Nanobody design against a cold-shock protein

A phenylalanine on a strand of the target, a cold-shock protein, offers its flat ring to an approaching binder. It shares the site with other phenylalanines, a histidine, and several lysines and aspartates. The binder is a 126-residue nanobody, numbered sequentially along its chain rather than by an antibody scheme. All structures and outcomes here are computed predictions, with no experimental confirmation.

Target sequence: MANGTVKFFNQDKGFGFITPDDGGQDVFVHVSAVQGSTPLRDGQKVSYDLGQDRKTGKSKAENVRAI

Starting design: QVQLVESGGGLVQPGGSLRLSCAASGSFSEYADHGWYRQAPGKQRELVAHISSLGIIKYADSVKGRFTISRDNAKNTVYLQMNSLKPEDTAVYYCNEKDYSELSSAEEEKKYEGSWGQGTQVTVSS

This is the structural model for those sequences.
């Protein structure tokens, strides 16, 4: 479980990036990983689990929730 | 990088039909958008049909009602069914994949072109 802030979220393309609170590299987020029905917006504070994209091996956010 | 190979182009009479295929070298990402673009001689490349990672489909006005995009994730292939073809549809048709999970930062998105195939020629002529 990690906390961060949405850096940007592109509603039309369904993806964005989260800036981690601890200052690490930005984390990819897809709309399919967002819990609940509330859309993510730039500057939204979130909690998330850190996962890995099976195809690319890159970090991605999972179970993303507005806080 | 995924490699994309288009096929199904050719010469067809006005009113005819063709089905284009775009096969990927690997599995489609669940986060990828796919599109068909075309470029006629002396013109800029233009969008023909687009299918998003969420399944949202968009067509250029000039092809609505005549062309259908579809995607078969089991075969890692995107299709363009082209019906009622007209001479103005003559162009090289290109497949594009944009997998946004390949990006490492927001700044990369602005420059991201994705992967393109080499193109397949469609010629509509009597």
């Amino acid at each position: 479980m990690a906390n961060g802030t949405v850096k940007f979220f592109n509603q039309d393309k369904g993806f964005g990036f989260i800036t981690p609170d601890d200052g690490g590299q930005d984390v990819f987020v897809h709309v399919s990983a967002v819990q609940g029905s509330t859309p993510l917006r730039d500057g939204q504070k979130v909690s998330y689990d850190l996962g890995q994209d099976r195809k690319t091996g890159k970090s991605k956010a999972e179970n993303v929730r507005a806080i | 990088q995924v490699q994309l190979v288009e096929s199904g182009g050719g010469l067809v009479q006005p009113g005819g039909s063709l089905r284009l295929s775009c096969a990927a070298s690997g599995s489609f990402s669940e986060y990828a958008d796919h599109g068909w673009y075309r470029q006629a001689p002396g013109k800029q490349r233009e969008l023909v049909a687009h299918i998003s990672s969420l399944g949202i489909i968009k067509y250029a006005d000039s092809v609505k009602g005549r062309f259908t995009i579809s995607r078969d994730n089991a075969k890692n292939t995107v299709y363009l069914q082209m019906n009622s073809l007209k001479p103005e549809d003559t162009a090289v048709y290109y497949c594009n994949e944009k997998d946004y999970s390949e990006l490492s930062s927001a700044e990369e998105e602005k420059k991201y072109e994705g992967s393109w195939g080499q193109g397949t020629q469609v010629t509509v002529s009597s």

Trial 1 makes Asp99→Glu, Tyr100→Lys and Leu103→Val in CDR3, the nanobody's third binding loop. Asp99 grazes target Lys55 and Thr56, Tyr100 rests on target Lys13 and Phe15, and Leu103 lies against target Phe15 and Phe17. Basically, the changes push predicted binding downward, and the starting design stays. The variant has no reliable placement, so lost cover over the target's rings is only a possible cause.

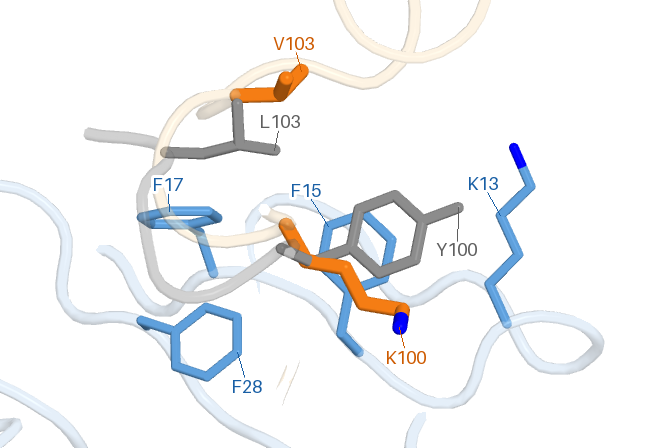
Tyr100→Lys and Leu103→Val, with old side chains in gray, new ones in orange, and target Lys13, Phe15, Phe17 and Phe28 in blue. The close-ups each come from a single predicted structure, whose polar contacts are dashed; the description keeps to bonds found in a majority of the models.

Trial 2 makes Ser101→Phe and Glu109→Tyr in CDR3. Ser101 touches target Phe28 and hydrogen-bonds to target Asp53, while Glu109 meets target Phe15 and forms a salt bridge with target Lys13. Applied to the starting design, the pair favors predicted binding and is kept. Phe101 spreads over target Phe28, Asp53, Lys58, Ser59 and Lys60, and its backbone bonds to that Lys58 as binder Glu102 and Ser104 lose their bonds to it. Tyr109 contacts target Phe8, Lys13 and Phe15 and hydrogen-bonds to target Asn10. Both rings probably bury more surface, though their shares cannot be separated.

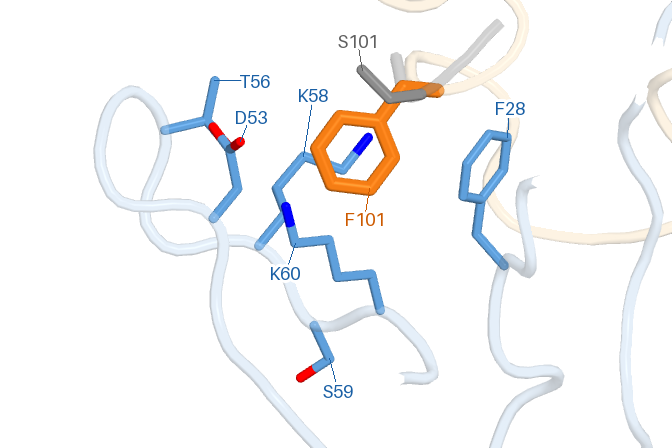
Ser101→Phe beside target Phe28, Asp53, Lys58, Ser59 and Lys60.

Trial 3 makes Tyr100→Leu, replacing a ring that lies on target Lys13 and Phe15 and now also hydrogen-bonds to that lysine. The variant is predicted to be affinity-lowering and is dropped. Leucine keeps target Phe15 but loses Lys13, which suggests that a nonpolar side chain does only part of the tyrosine's job.

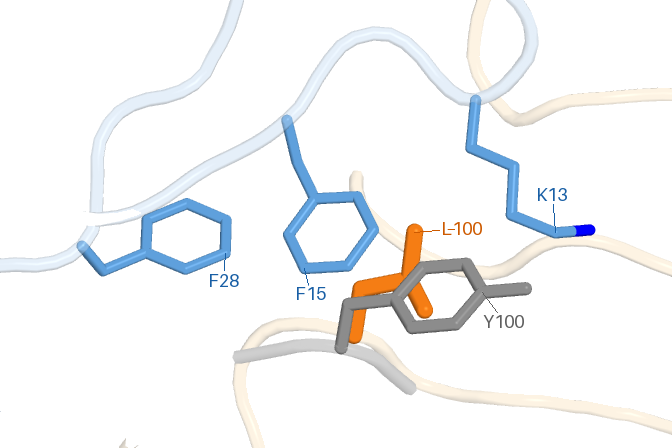
Tyr100→Leu with target Lys13, Phe15 and Phe28.

Trial 4 makes Tyr31→Thr in CDR1 and Ser53→Leu in CDR2. Tyr31 sits against target Phe28 and His30 and hydrogen-bonds to target Lys60, and Ser53 hydrogen-bonds to the same histidine. The variant shows greatly reduced binding in the prediction and is set aside. No dependable complex emerges, but threonine lacks the ring's reach and leucine's side chain cannot hydrogen-bond, so either could be responsible.

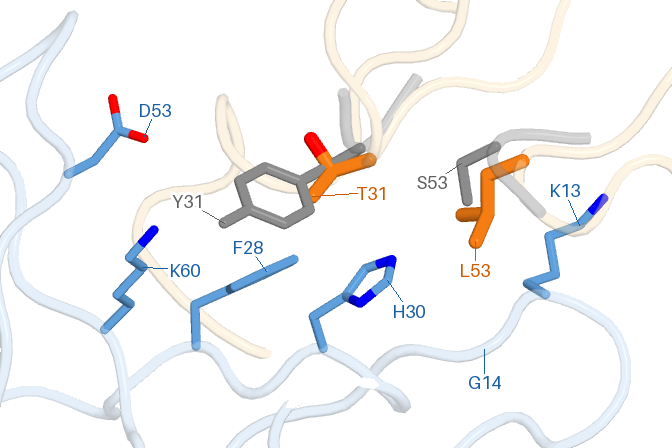
Tyr31→Thr and Ser53→Leu near target Lys13, Phe28, His30 and Lys60.

Trial 5 makes Glu107→Gln at a CDR3 residue that forms a salt bridge with target Lys7. Given this change, the binder is expected to bind about as well as before, and Glu107 stays. The neutral glutamine only brushes the lysine. The salt bridge seems to add little, as is common where water competes for the charges.

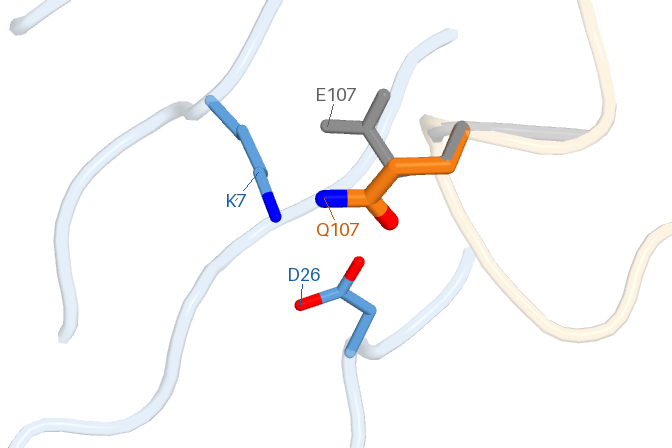
Glu107→Gln beside target Lys7 and Asp26.

Trial 6 makes Phe28→Thr in the binder's CDR1, along with Phe101→Glu. The binder's Phe28 hardly reaches target Lys55, whereas Phe101 covers target Phe28, Asp53 and Lys58 through Lys60. The pair pushes modelled binding downward and is not kept. Thr28 remains peripheral, while Glu101 retains only target Phe28 and Asp53, bringing its negative charge close to the aspartate's. That repulsion and the smaller contact are the likelier causes.

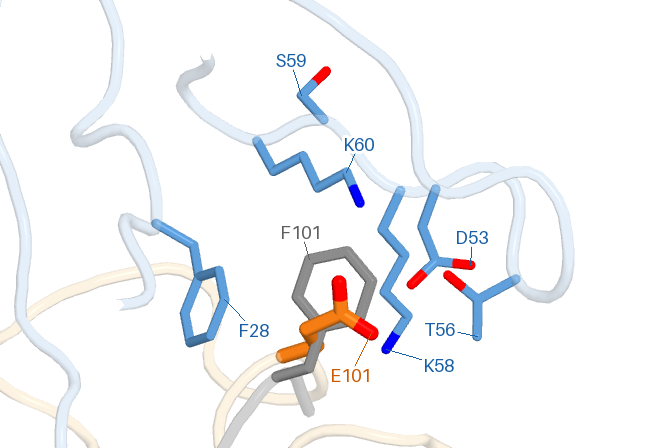
Phe101→Glu among target Phe28, Asp53, Lys58 and Lys60.

Trial 7 makes Ser53→Asn and Leu103→Ile. The serine hydrogen-bonds to target His30, and the leucine rests on target Phe15 and Phe17. Applied to the best design so far, the changes favor computed binding and are carried forward. Asn53 keeps the histidine bond and adds one to the backbone of target Lys13, while Ile103 meets the same rings as before. The amide's extra bond or a closer isoleucine fit may outweigh two losses elsewhere, Tyr100's hydrogen bond to target Lys13 and Glu107's salt bridge to target Lys7.

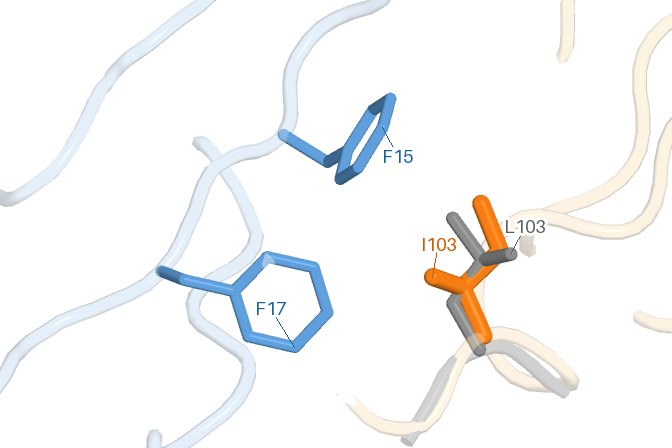
Leu103→Ile against target Phe15 and Phe17.

Trial 8 makes Tyr100→Val, where the tyrosine still lies across target Lys13 and Phe15. The variant is predicted to be strongly affinity-lowering and is discarded. Valine touches target Phe15 and Phe28, and target Lys13 pairs with binder Asp33 instead. A short, branched side chain apparently cannot span both lysine and ring, and the new salt bridge does not make up the difference.

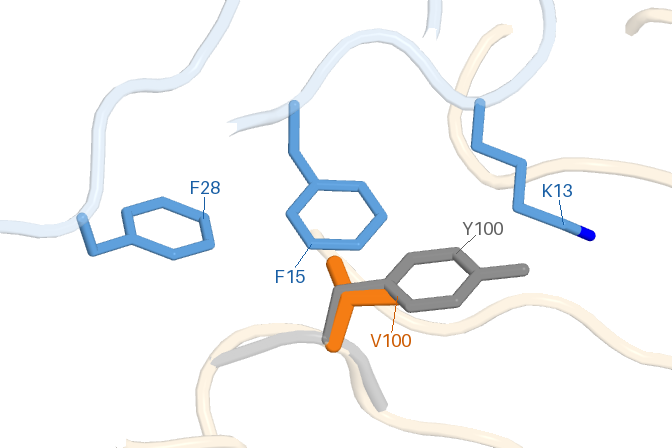
Tyr100→Val with target Lys13, Phe15 and Phe28.

Trial 9 makes Tyr31→Ile, Tyr100→Ser and Tyr109→Leu. On the target, the first tyrosine engages Phe28, His30 and Lys60, the second Lys13 and Phe15, and the third Phe8, Asn10, Lys13 and Phe15. The variant shows much weaker predicted binding and is dropped. Each replacement still meets a target ring, but Ile31 lacks the bond to target Lys60, Ser100 misses target Lys13, and Leu109 gives up target Phe8 and the bond to Asn10. Losing ring area and hydrogen bonds together plausibly explains the fall.

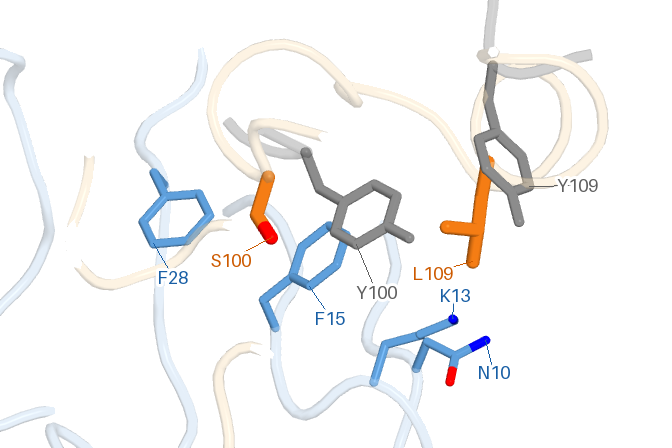
Tyr109→Leu and Tyr100→Ser near target Asn10, Lys13, Phe15 and Phe28, with the old binder overlaid on the new pose.

Trial 10 makes Tyr100→Gly and Ser105→Asn in CDR3. Tyr100 covers target Lys13 and Phe15, and Ser105 skims target Phe17 and Asp26. Given these changes, the binder is expected to bind far worse, so neither is kept. Asn105 settles against target Asp26, but Gly100 scarcely meets the target's phenylalanines. Glycine probably leaves a gap and loosens the loop.

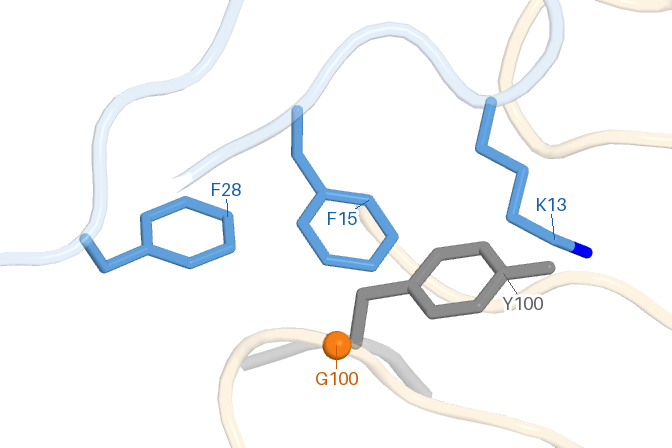
Tyr100→Gly with target Lys13, Phe15 and Phe28.

Trial 11 makes Asn53→Ser and Glu102→Asn. Asn53 bonds to target His30 and the backbone of target Lys13, while Glu102 in CDR3 lightly touches target Lys58. The changes push predicted binding sharply downward and are rejected. Ser53 makes neither bond, although Asn102 gains one to target Lys58. The lost CDR2 bonds are a plausible cause, but the trial does not isolate them.

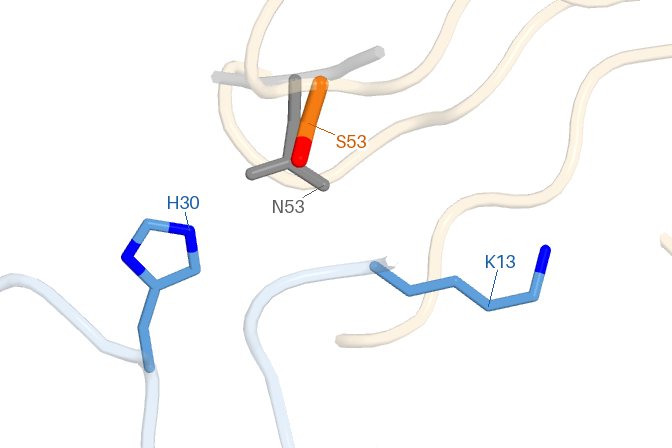
Asn53→Ser beside target Lys13 and His30.

Trial 12 makes Tyr100→Arg, Phe101→Trp and Ile103→Val. Together the old residues cover target Phe15, Phe17 and Phe28, along with neighbors such as Lys13 and Lys58. Applied to the best design so far, the set strongly disfavors predicted binding and is dropped. The placement is too uncertain for contacts to explain why. Arginine near a lysine, tryptophan's bulk and valine's shorter reach are all candidates.

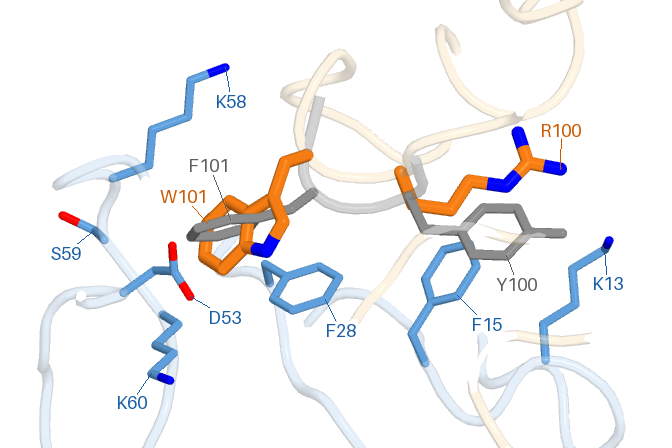
Phe101→Trp and Tyr100→Arg near target Lys13, Phe15, Phe28, Asp53 and Lys58.

Trial 13 makes Phe101→Leu, Ala106→Pro and Glu108→Asp in CDR3. Phe101 spans target Phe28, Asp53 and Lys58 through Lys60. Ala106 touches target Lys7 and Phe8 and bonds through its backbone to target Asp26, while Glu108 has no lasting contact. The variant is predicted to be affinity-enhancing and becomes the best design so far. Leu101 holds target Phe28, Asp53 and Lys58, Pro106 rests on target Phe17 and Asp26, and Asp108 stays unengaged. Binder Glu107 regains its salt bridge. The contacts do not clearly explain the gain, though proline may stiffen the loop in a useful shape.

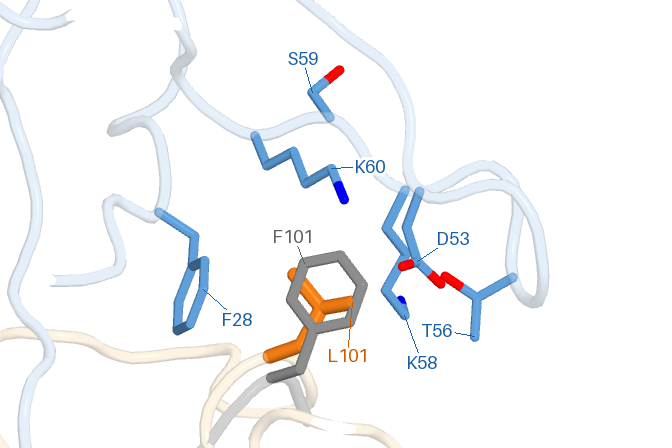
Phe101→Leu among target Phe28, Asp53, Lys58 and Lys60.

Trial 14 makes Leu101→Ser, Pro106→Ala and Tyr109→Glu, restoring the starting residues there. Leu101 contacts target Phe28, Asp53 and Lys58, Pro106 target Phe17 and Asp26, and Tyr109 target Phe8, Asn10 and Phe15. The variant shows reduced binding in the prediction and is set aside. Ala106 reaches target Lys7, Phe8 and Phe17, and Glu109 trades a hydrogen bond to target Asn10 for a salt bridge with target Lys13. Ser101 makes only glancing contacts, so lost packing there is a likely contributor.

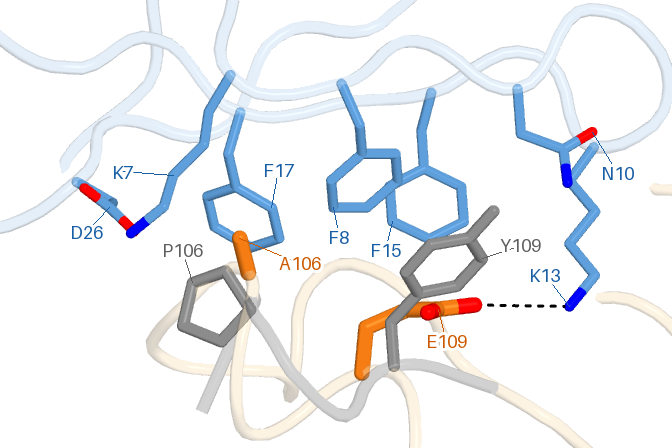
Pro106→Ala and Tyr109→Glu near target Phe8, Asn10, Lys13, Phe15, Phe17 and Asp26.

Trial 15 makes Ser29→Lys in CDR1 and Asn53→Ile. Ser29 grazes target Lys55, and Asn53 bonds to target His30 and the Lys13 backbone. Given this pair, the binder is expected to bind much worse, and the changes are discarded. Lys29 just brushes target Thr56, while Ile53 presses on target Lys13, Phe15 and His30 without hydrogen bonds. Covering polar groups while leaving them without a partner may be the cost.

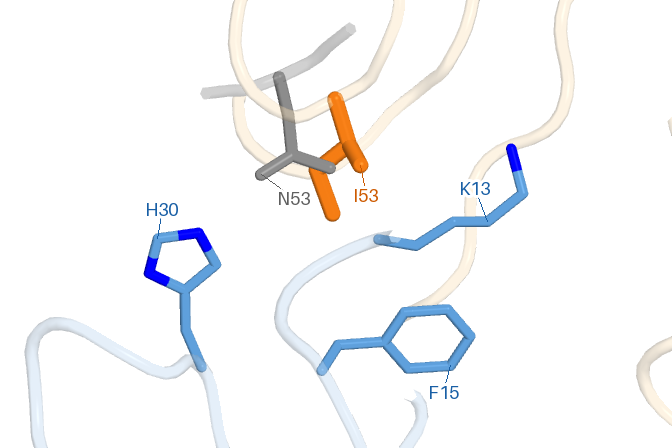
Asn53→Ile beside target Lys13, Phe15 and His30.

Trial 16 makes Glu102→Met. In the best design so far, this glutamate lies against target Lys58 and forms a salt bridge with it. Basically, the change pushes predicted binding upward, and it is kept. Methionine stays against the lysine without the charge pairing. Its flexible, nonpolar chain may suit the lysine's hydrocarbon stem, and it costs less to remove from water than a carboxylate.

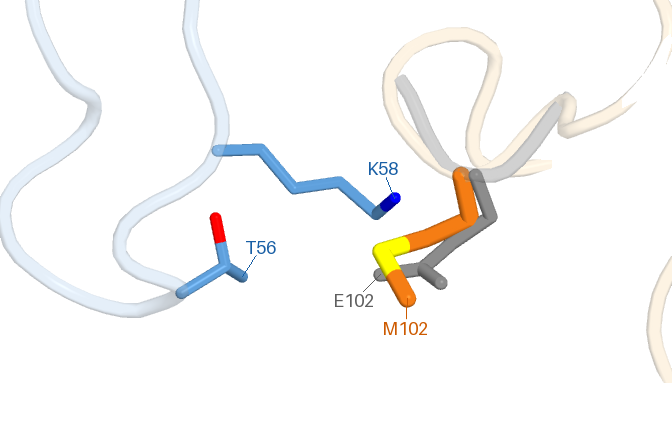
Glu102→Met beside target Thr56 and Lys58.

Trial 17 makes Tyr100→Pro and Leu101→Ser. Tyr100 now touches target Lys13, Phe15 and Phe28 and hydrogen-bonds to the lysine, while Leu101 meets target Phe28, Asp53 and Lys58. Applied to the best design so far, the pair strongly disfavors computed binding and is dropped. Pro100 loses the lysine, Ser101 keeps only target Phe28, and binder Ile103 leaves target Phe15. Smaller side chains probably thin the central packing, and proline may also bend the loop.

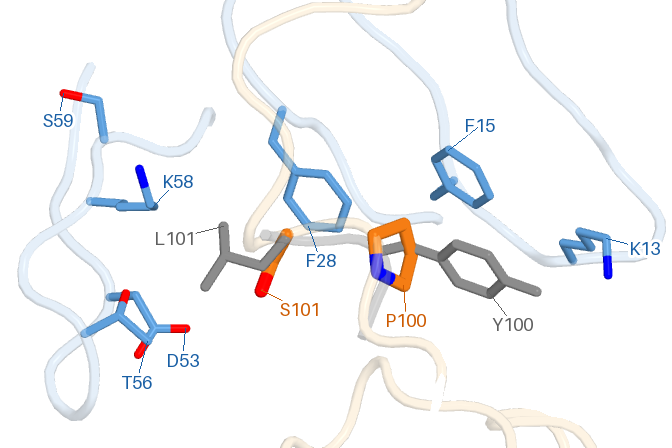
Leu101→Ser and Tyr100→Pro near target Lys13, Phe15, Phe28, Asp53 and Lys58.

Trial 18 makes Ser27→Gln in CDR1, with Ile103→Val and Pro106→Phe. Ser27 bonds through its backbone to target Lys55, Ile103 spans target Phe15 and Phe17, and Pro106 rests on the latter ring. The variant is predicted to be strongly affinity-lowering and is not kept. Gln27 retains the backbone bond and Phe106 reaches target Lys7, Phe8 and Phe17, but Val103 loses target Phe15 and binder Tyr100 no longer lies against target Lys13. The added contacts apparently fail to offset a poorer fit at the center.

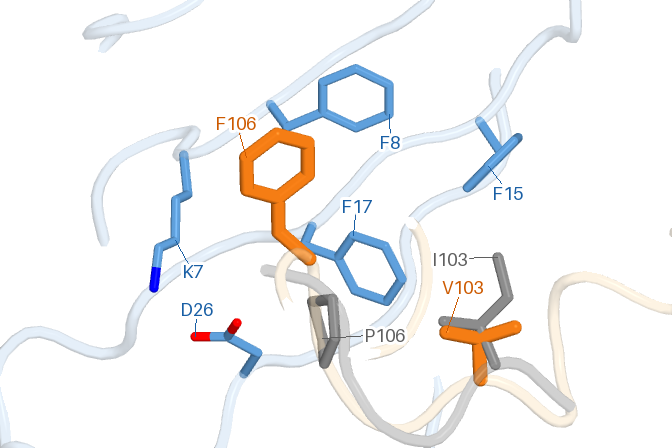
Pro106→Phe and Ile103→Val near target Lys7, Phe8, Phe15, Phe17 and Asp26.

The best design overall comes from trial 16 and is predicted to bind far better than the start. It carries Ser53→Asn, Ser101→Leu, Glu102→Met, Leu103→Ile, Ala106→Pro, Glu108→Asp and Glu109→Tyr, and its interface is modelled with confidence.

Final design: QVQLVESGGGLVQPGGSLRLSCAASGSFSEYADHGWYRQAPGKQRELVAHISNLGIIKYADSVKGRFTISRDNAKNTVYLQMNSLKPEDTAVYYCNEKDYLMISSPEDYKKYEGSWGQGTQVTVSS

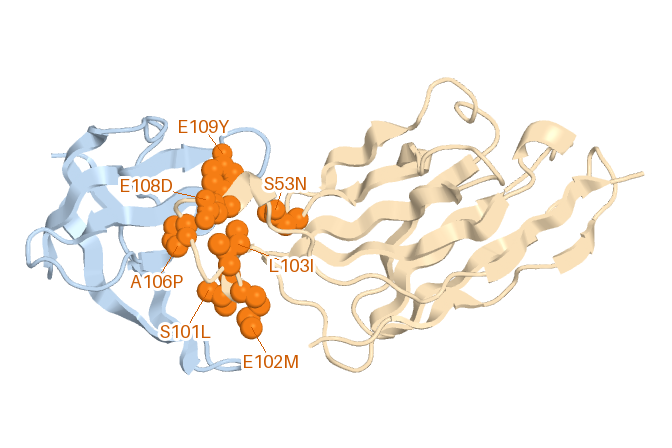
The whole final complex, with the target in pale blue, the binder in pale orange, and side chains that differ from the start as orange spheres.

The predictions favor a binder whose CDR3 covers target Phe8, Phe15, Phe17 and Phe28 with aromatic and nonpolar side chains. The clearest preference is for tyrosine at binder position 100, spanning target Lys13 and Phe15, since leucine or valine alone lowers predicted binding. Methionine over glutamate at binder position 102 also rests on a single change. Grouped changes point less firmly to leucine or phenylalanine at binder position 101, isoleucine at 103, proline at 106 and tyrosine at 109. Outside CDR3, they favor binder Tyr31 against target Phe28 and His30, and binder Asn53 bonding to that histidine and the backbone of target Lys13.

The predictions disfavor variants that shrink the binder's interface tyrosines, shorten its position 103 to valine, make its position 53 nonpolar, or put an acid at its position 101 beside target Asp53. Although the site is rich in lysines, salt bridges are a poor guide. The one from binder Glu107 appears dispensable, and the one from binder Asp33 arises only in variants with far weaker predicted binding.